A helical glutamate, hydrogen-bonded to the backbone of a nanobody loop, marked the binding site on the Roadblock/LAMTOR2 domain-containing protein of Calditerrivibrio nitroreducens. All structures and changes in binding described here were computed, and none was measured in a laboratory.

The target sequence was: MFNKTLENILNSVKGIRMVAIFDKDGFVVYNVGDENIADEISAEFSSLLKYLKKISVNLDINSINSFIFEGENRKMLFKKITDEYYVVVSMDVEAIIGKLRYVLDLMNEQIIKELL

The starting nanobody was: QVQLQESGGGLVQAGGSLRLSCAASGGTSSIYRMAWFRQAPGKAREFAAGIYVLPGDTDYEDSVKGRFTISRDNAKNTMYLQMNSLKPEDTAVYYCAAPRLGTGSRKWTVETFGYWGKGTQVTVSS

This is the structural model for those sequences.
């Protein structure tokens, strides 16, 4: 595995550095890629979700399905796949997030199947 | 099982052009990127050009940029390498390749690719 779908994602979009699955408590379930920042994300992920929840209620967003950090050195996409799991992708600055969103939508059901 | 078959190699004079083809069959639904590698006499097999299947993005080794164009026909499951302005230094066996799962790497290296064609010879004479 062990997650064939995560490797397929890594192979399908130019500029991906890491593809990982985290649970809502911040534990990494799987990761693949040439960059490994999973531990750095794990340390803060649960707290990040809590703060995002507070802000989203105040802004009448409620459930956050995905969010993106677009920074000077990388882009990151976080997407909720179930109530328990998120897919997290780290990318080169020049990577095109729209292509990644398209691929993630195509593979959403396969990602879920491989977690069961 | 993925099978890859190259064609279109041959002898050409410097400044000429060739178009290589790679037909893919057997289990191709899990192939999301493909590449051409080349191996010159006495040298290691090296990346030349790569393509991402769904989004169509490409990458090229510096020495071929602007002269080689990789493309794909999704209906035919066939990848192409259009080689223009050929130089004697382009003389090599050209291999079609696809990644093997389990490496966890996005790189264009022999180590990350696990499915290979038999190769097609390109010879560029001066």
């Amino acid at each position: 595995m062990f997650n064939k779908t995560l490797e397929n994602i890594l192979n399908s979009v130019k500029g991906i550095r890491m593809v990982a699955i985290f649970d809502k408590d911040g534990f990494v379930v799987y990761n693949v890629g040439d960059e490994n920042i999973a531990d750095e994300i794990s340390a803060e992920f649960s707290s990040l979700l809590k703060y995002l929840k507070k802000i989203s209620v105040n802004l009448d967003i409620n459930s956050i399905n995905s969010f993106i950090f677009e920074g000077e050195n990388r882009k990151m996409l976080f997407k909720k796949i179930t109530d328990e799991y998120y897919v997290v992708v780290s990318m080169d600055v020049e990577a095109i997030i729209g292509k990644l969103r398209y691929v993630l939508d195509l593979m959403n059901e396969q990602i879920i199947k491989e977690l069961l | 099982q993925v099978q890859l078959q190259e064609s279109g190699g041959g002898l050409v004079q410097a400044g000429g052009s060739l178009r290589l083809s790679c037909a893919a069959s057997g289990g191709t639904s899990s192939i999301y990127r493909m590449a051409w590698f080349r191996q010159a006499p006495g040298k290691a097999r090296e990346f030349a050009a790569g393509i991402y299947v769904l989004p169509g993005d490409t990458d090229y080794e510096d020495s071929v940029k602007g002269r080689f164009t990789i493309s794909r026909d999704n209906a035919k499951n066939t990848m192409y390498l259009q080689m223009n302005s050929l130089k004697p230094e382009d003389t090599a066996v050209y291999y079609c390749a696809a990644p093997r799962l389990g490496t966890g790497s996005r790189k264009w290296t022999v180590e990350t690719f696990g499915y290979w064609g038999k190769g097609t010879q390109v010879t560029v004479s001066s």

Numbering ran sequentially along each chain, without an antibody scheme. Each mutant was built on, and compared with, the best design so far, called the parent.

In the presence of p.Ser105Leu+p.Lys107Leu, predicted binding appeared greatly diminished. Both CDR3 residues had met target Asp34, the serine through a hydrogen bond and the lysine through packing. The mutant could not be placed reliably, plausibly because two leucines offered the carboxylate no polar partner.

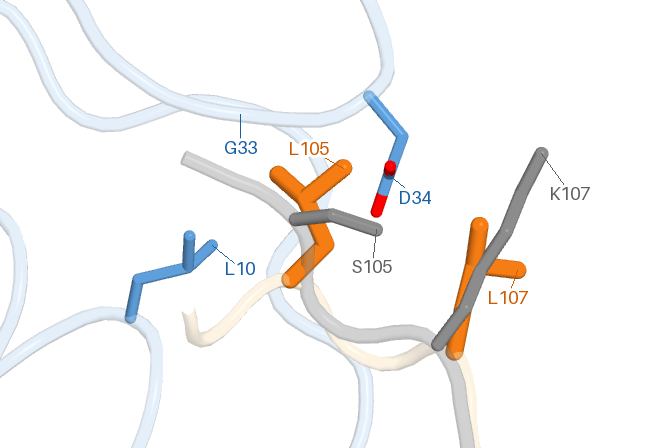
p.Ser105Leu+p.Lys107Leu on the parent's pose, with old side chains gray, new ones orange, and target Leu10, Gly33 and Asp34 blue. These views use one predicted model apiece and draw its polar contacts as dashes; only those that persist from model to model count as bonds in the text.

For p.Arg33Ile+p.Thr103Ile, the computed verdict was a large loss. Arg33 of CDR1 had packed against target Asn11 and hydrogen-bonded to it, whereas Thr103 of CDR3 only grazed target Glu7. No dependable complex emerged. Isoleucine's inability to bond with the asparagine amide was a possible cause.

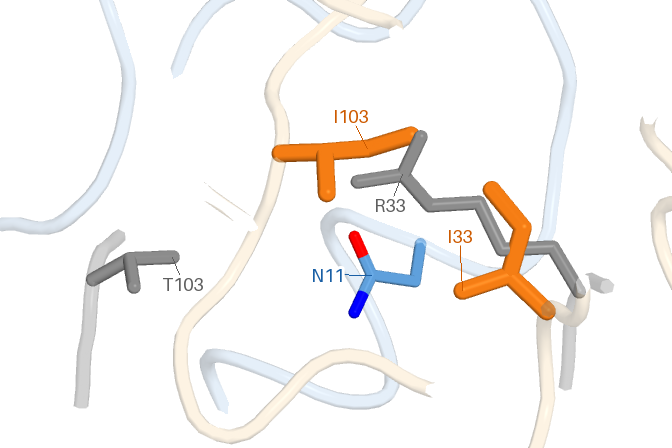
p.Arg33Ile+p.Thr103Ile with target Asn11.

The pair p.Asp59Glu+p.Thr103Phe amounted to a non-event for predicted binding. In CDR2, the longer acid touched target Lys14 without the former salt bridge, and binder Thr58 lost its backbone hydrogen bond to that lysine. Binder Phe103 remained peripheral. A new salt bridge between binder Arg106 and target Asp34 may have compensated.

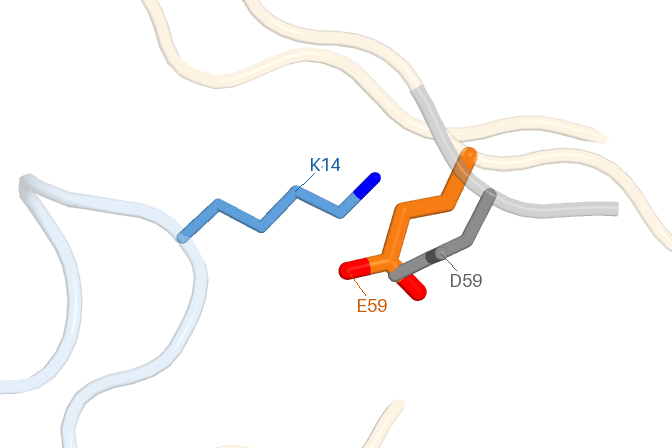
p.Asp59Glu with target Lys14.

As a result of p.Leu101Arg+p.Arg106Asn, considerable predicted affinity was gained, and this mutant became the parent. In CDR3, Leu101 had rested against target Lys4 and Glu7; arginine instead formed a salt bridge with Glu7 and a hydrogen bond to Asn8. Binder Arg106 had bonded to the backbone of target Gly15 and Ile16 and paired with Asp92, but lay near the target's like-charged Arg17. Asparagine gave up that salt bridge and a backbone bond to target Asp34, kept the packing on Leu10, and bonded to the backbone of Leu10 and Ile16. Binder Pro99 lost contact with target Asn11. Better charge matching at either edited position could have explained the gain.

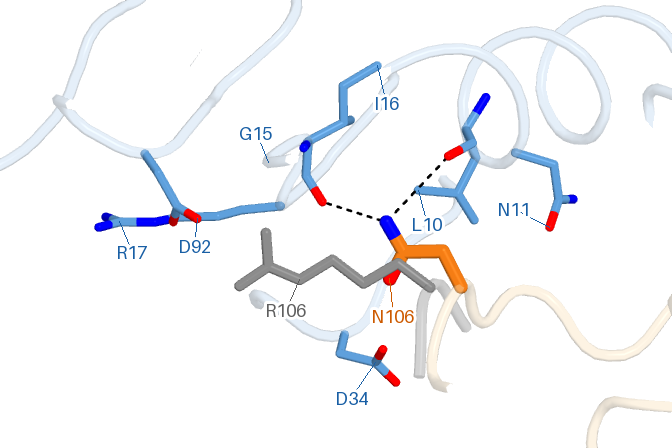
p.Arg106Asn with target Leu10, Gly15, Ile16, Arg17, Asp34 and Asp92.

Per the model, p.Arg33Tyr+p.Ser105Glu probably lowered affinity sharply. The replaced residues had hydrogen-bonded to target Asn11 and Asp34, respectively. Tyrosine may have lacked arginine's flexible reach, and glutamate may have repelled the aspartate, but no trustworthy structure was available to show either.

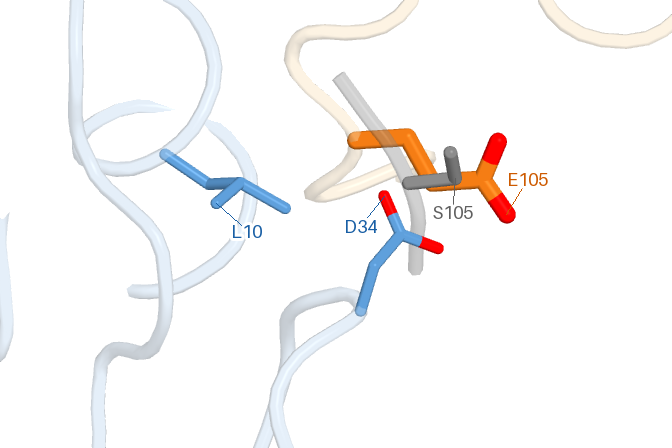
p.Ser105Glu on the parent's pose, with target Leu10 and Asp34.

After p.Asp59Asn+p.Ser105Phe, modelled binding moved far downward from the parent. The first edit removed the charge that paired with target Lys14, and the second replaced the hydroxyl bonded to target Asp34 with a bulky ring. Either could have left the binder without a settled position.

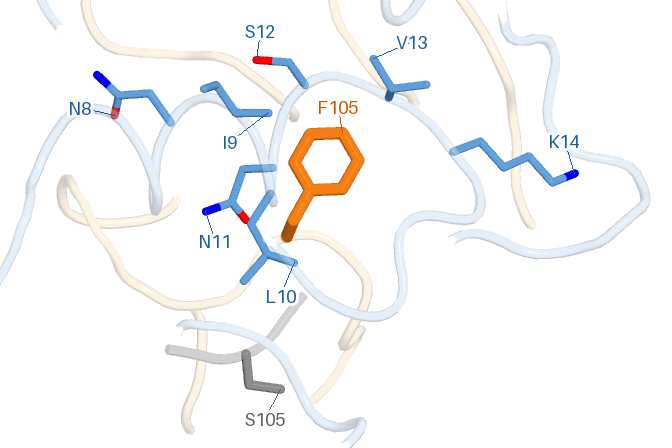
p.Ser105Phe on the parent's pose, with target Asn8 through Lys14.

With p.Arg101Lys+p.Thr103Ala present, predicted binding appeared unaffected, and the parent was retained. Lysine held neither of the arginine's links to target Glu7 and Asn8, and alanine lost the backbone bond that Thr103 made to Glu7 in this parent. Binder Pro55 also left target Ser12. This tolerance suggested, without isolating it, that the earlier gain owed more to position 106.

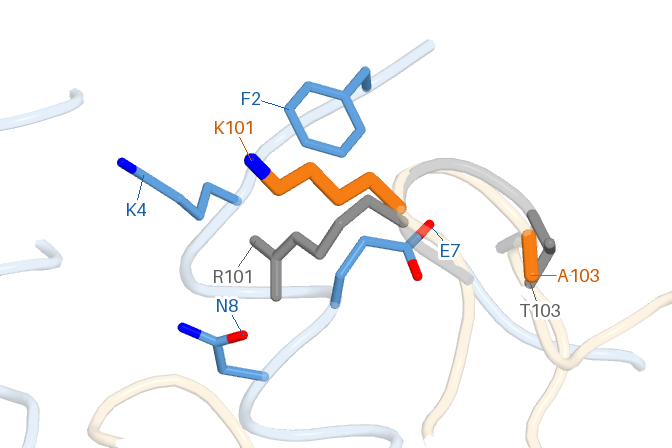
p.Arg101Lys+p.Thr103Ala with target Phe2, Lys4, Glu7 and Asn8.

The computed verdict on p.Leu54Tyr+p.Asp59Glu was a heavy loss. Leu54 of CDR2 had only brushed target Leu106, while binder Asp59 paired with target Lys14. No reliable arrangement was found. Because Glu59 had been tolerated in an earlier background, suspicion fell on the larger tyrosine, although leucine's faint contact did not explain the result.

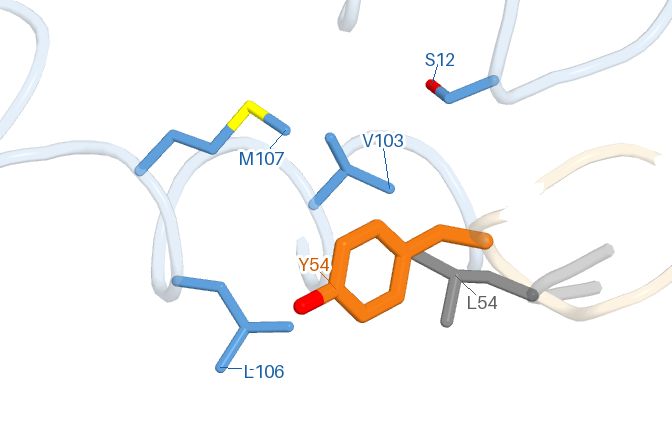
p.Leu54Tyr with target Ser12, Val103, Leu106 and Met107.

The combination p.Asp59His+p.Gly104Glu amounted to a major loss for predicted binding. Histidine removed the acid facing target Lys14. Gly104 of CDR3 had bonded backbone to backbone with target Gly33, so glutamate there may have brought unwelcome charge near target Glu7 and Asp34. The mutant's own contacts remained uncertain.

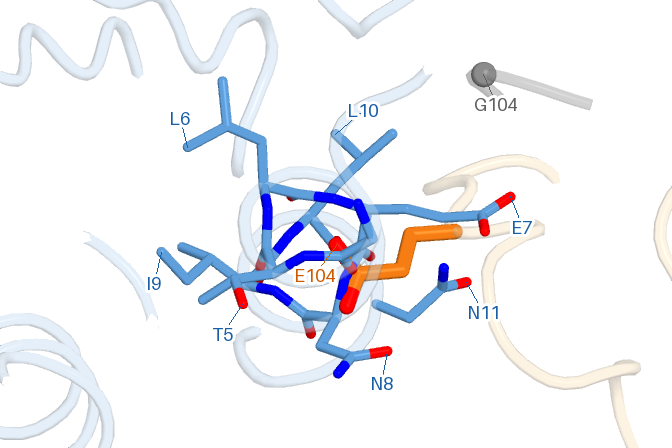
p.Gly104Glu on the parent's pose, with target Lys4 through Asn11.

As a result of p.Ser30Gln+p.Arg101Ser, predicted affinity was neither gained nor lost. In CDR1, the longer glutamine turned a marginal contact with target Asn8 into a hydrogen bond. Binder Ser101 exchanged the arginine's links to target Glu7 and Asn8 for a hydrogen bond to Lys4. This polar edge seemed to accept alternative partners, and neither edit was kept.

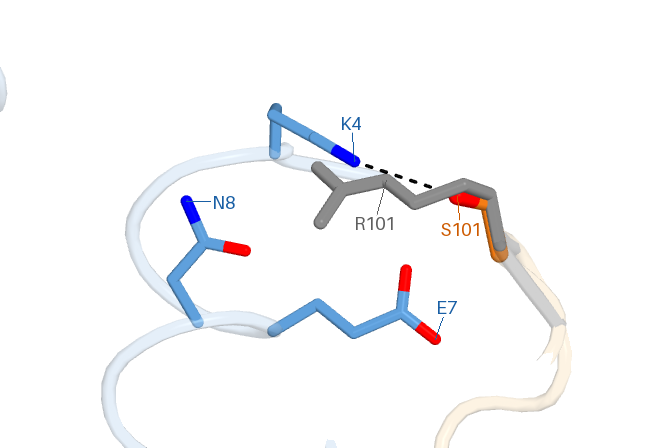
p.Arg101Ser with target Lys4, Glu7 and Asn8.

According to the model, p.Tyr52His+p.Pro55Asp probably reduced affinity severely. In CDR2, Tyr52 had lain across target residues Asn11 through Lys14, and Pro55 against target Ser12 and Lys99. The mutant had no well-defined placement. A smaller ring and an acid may have sacrificed packing that the nearby lysine's charge could not repay.

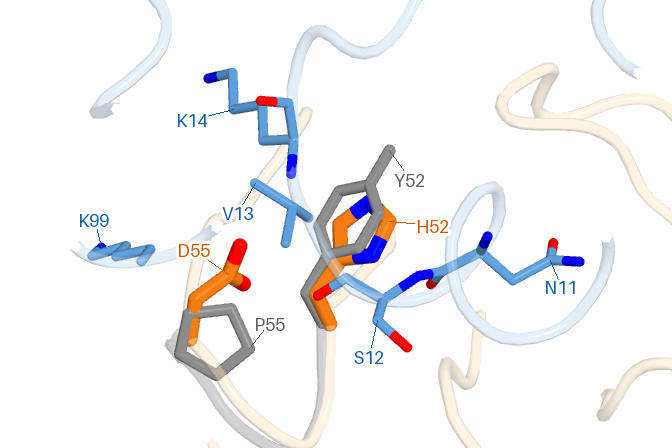
p.Tyr52His+p.Pro55Asp on the parent's pose, with target Asn11 through Lys14 and Lys99.

Following p.Tyr32Leu+p.Asp57Pro, modelled binding fell far below the parent's. Tyr32 of CDR1 had covered target Asn8, Asn11, Ser12 and Met107, while Asp57 of CDR2 touched target Lys14 and formed a salt bridge with Lys99. Lost aromatic surface, lost charge or proline's backbone constraint could each have explained why no clear complex emerged.

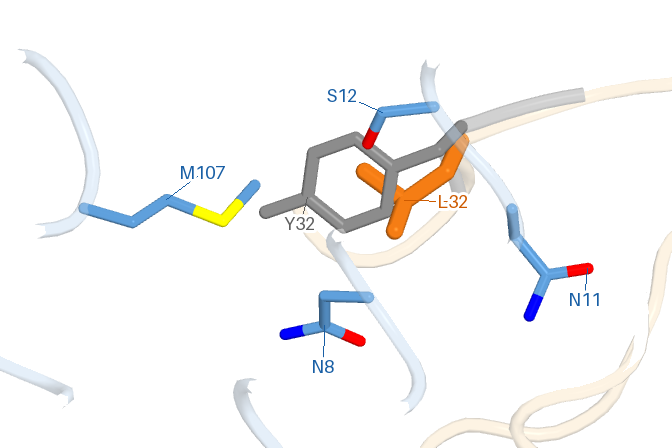
p.Tyr32Leu on the parent's pose, with target Asn8, Asn11, Ser12 and Met107.

In the presence of p.Leu54Trp+p.Gly102Asn, predicted binding appeared much weakened. Binder Leu54 had scarcely reached target Leu106, and Gly102 of CDR3 had offered its backbone to target Glu7. With the new geometry unresolved, crowding by tryptophan and loss of glycine's conformational freedom both remained possible.

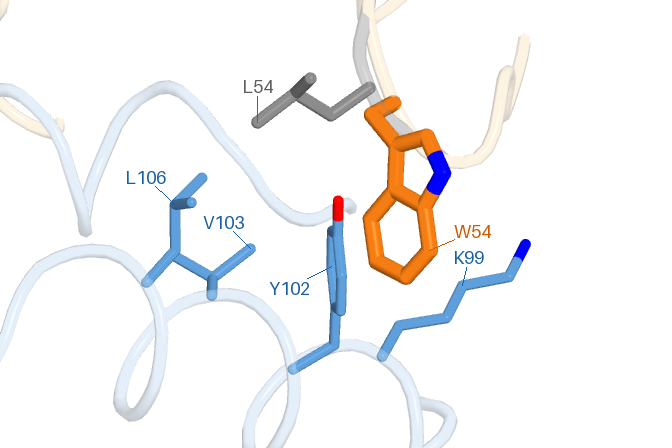
p.Leu54Trp on the parent's pose, with target Lys99, Tyr102, Val103 and Leu106.

For p.Arg33Ile+p.Gly102Asp, the verdict was a large predicted loss. Isoleucine removed the group that hydrogen-bonded to target Asn11, and aspartate put an acid where the loop backbone had met target Glu7. Repulsion may have compounded the missing bond, although the mutant could not be positioned with confidence.

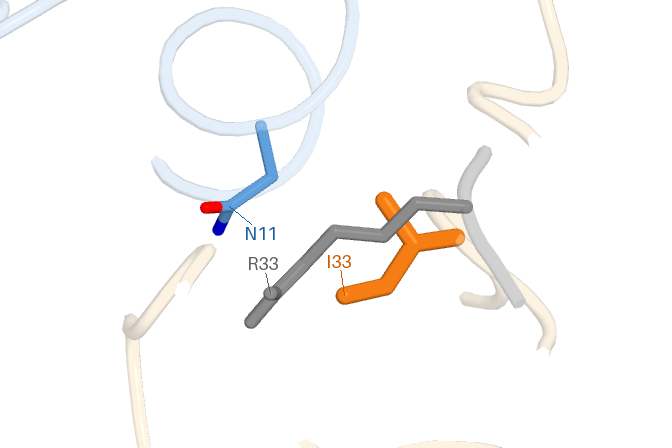
p.Arg33Ile with target Asn11.

The pair p.Pro55Phe+p.Lys107Arg amounted to a large gain for predicted binding, and both edits passed into the parent. Phenylalanine left target Ser12, as did binder Tyr52, but kept the contact with target Lys99 and extended onto Tyr102 and Val103, a helical surface suited to an aromatic ring. Arginine preserved the lysine's packing on target Asp34 and added a salt bridge. The contributions of nonpolar burial and charge pairing were not separated.

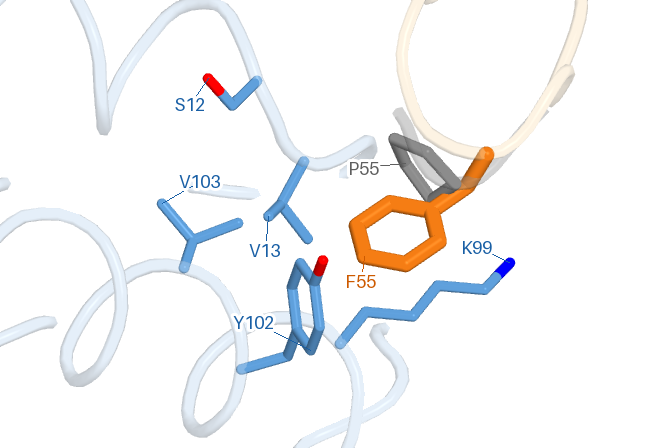
p.Pro55Phe with target Ser12, Val13, Lys99, Tyr102 and Val103.

With p.Tyr32Trp+p.Gly104Asn, computed affinity was neither gained nor lost, so the parent stood. Tryptophan covered the same target residues as tyrosine. Asparagine preserved the backbone bonds to target Glu7 and Gly33 and also touched Val32, so glycine was not obligatory there. Added packing of binder Tyr52 on target Ser12, and binder Leu54 on target Tyr102, brought no evident benefit.

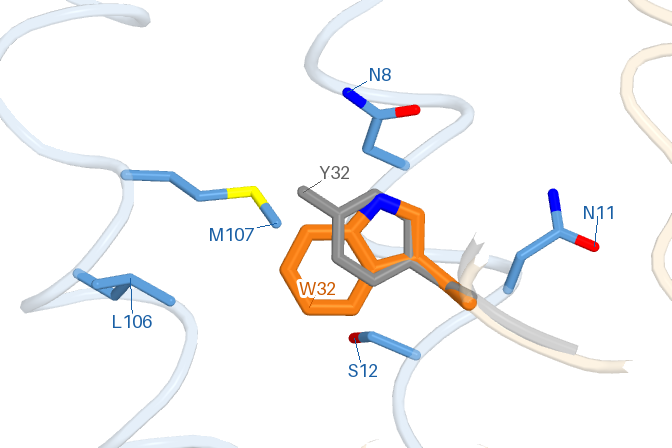
p.Tyr32Trp with target Asn8, Asn11, Ser12 and Met107.

Per the model, p.Tyr52Ser+p.Asn106Leu probably lowered affinity greatly. Serine lacked the ring that had covered target Asn11, Val13 and Lys14, and leucine lacked the amide that had bonded to the backbone of target Leu10 and Ile16. Either deficit could have accounted for the absence of a credible complex.

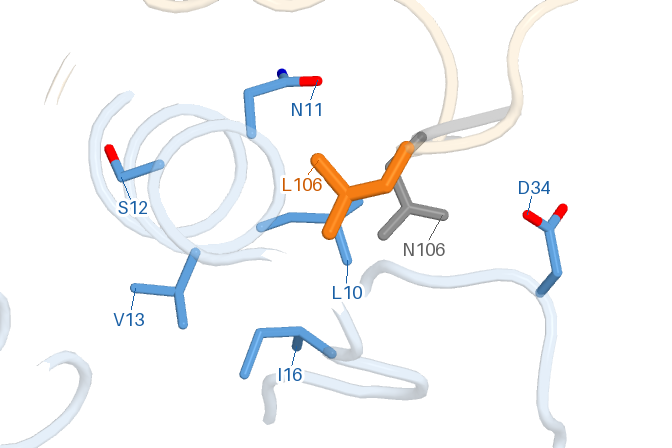
p.Asn106Leu on the parent's pose, with target Leu10, Ile16 and Asp34.

The best design overall carried p.Pro55Phe+p.Leu101Arg+p.Arg106Asn+p.Lys107Arg. It had a confidently modelled interface and was predicted to bind far better than the starting nanobody.

Its sequence was: QVQLQESGGGLVQAGGSLRLSCAASGGTSSIYRMAWFRQAPGKAREFAAGIYVLFGDTDYEDSVKGRFTISRDNAKNTMYLQMNSLKPEDTAVYYCAAPRRGTGSNRWTVETFGYWGKGTQVTVSS

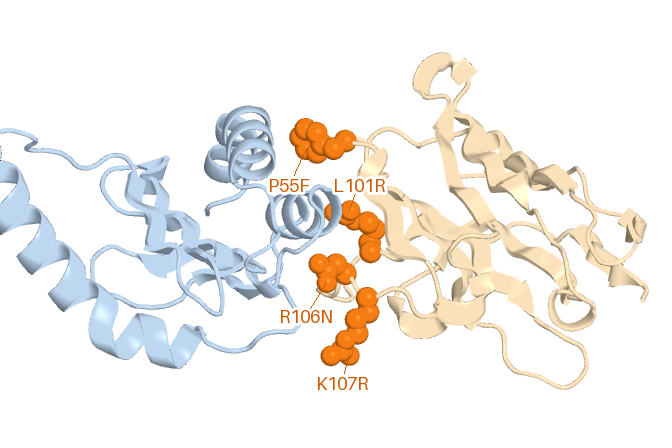
The final complex, with the target pale blue, the binder pale orange and the side chains that differ from the start as orange spheres.

Because edits came in pairs, the preferences of single positions remained inferences. The predictions favored aromatic side chains at binder positions 32 and 52, over the target surface around Asn11, and at 55, against target Lys99, Tyr102 and Val103. They favored keeping binder Arg33 on target Asn11, and acids at 57 and 59 facing target Lys99 and Lys14. In CDR3 they favored a backbone able to bond to target Glu7 and Gly33, with glycine at 102, a neutral amide at 106 for the target's backbone, and serine at 105 and arginine at 107 for target Asp34. Binder positions 30, 101 and 103 were more permissive. The changes to avoid, each seen in mutants predicted to bind far worse, were large rings at 54, smaller residues at 32 or 52, loss of the acid at 59, acids at 102, 104 or 105, and hydrophobic replacements for the polar contacts at 33 and 105 through 107.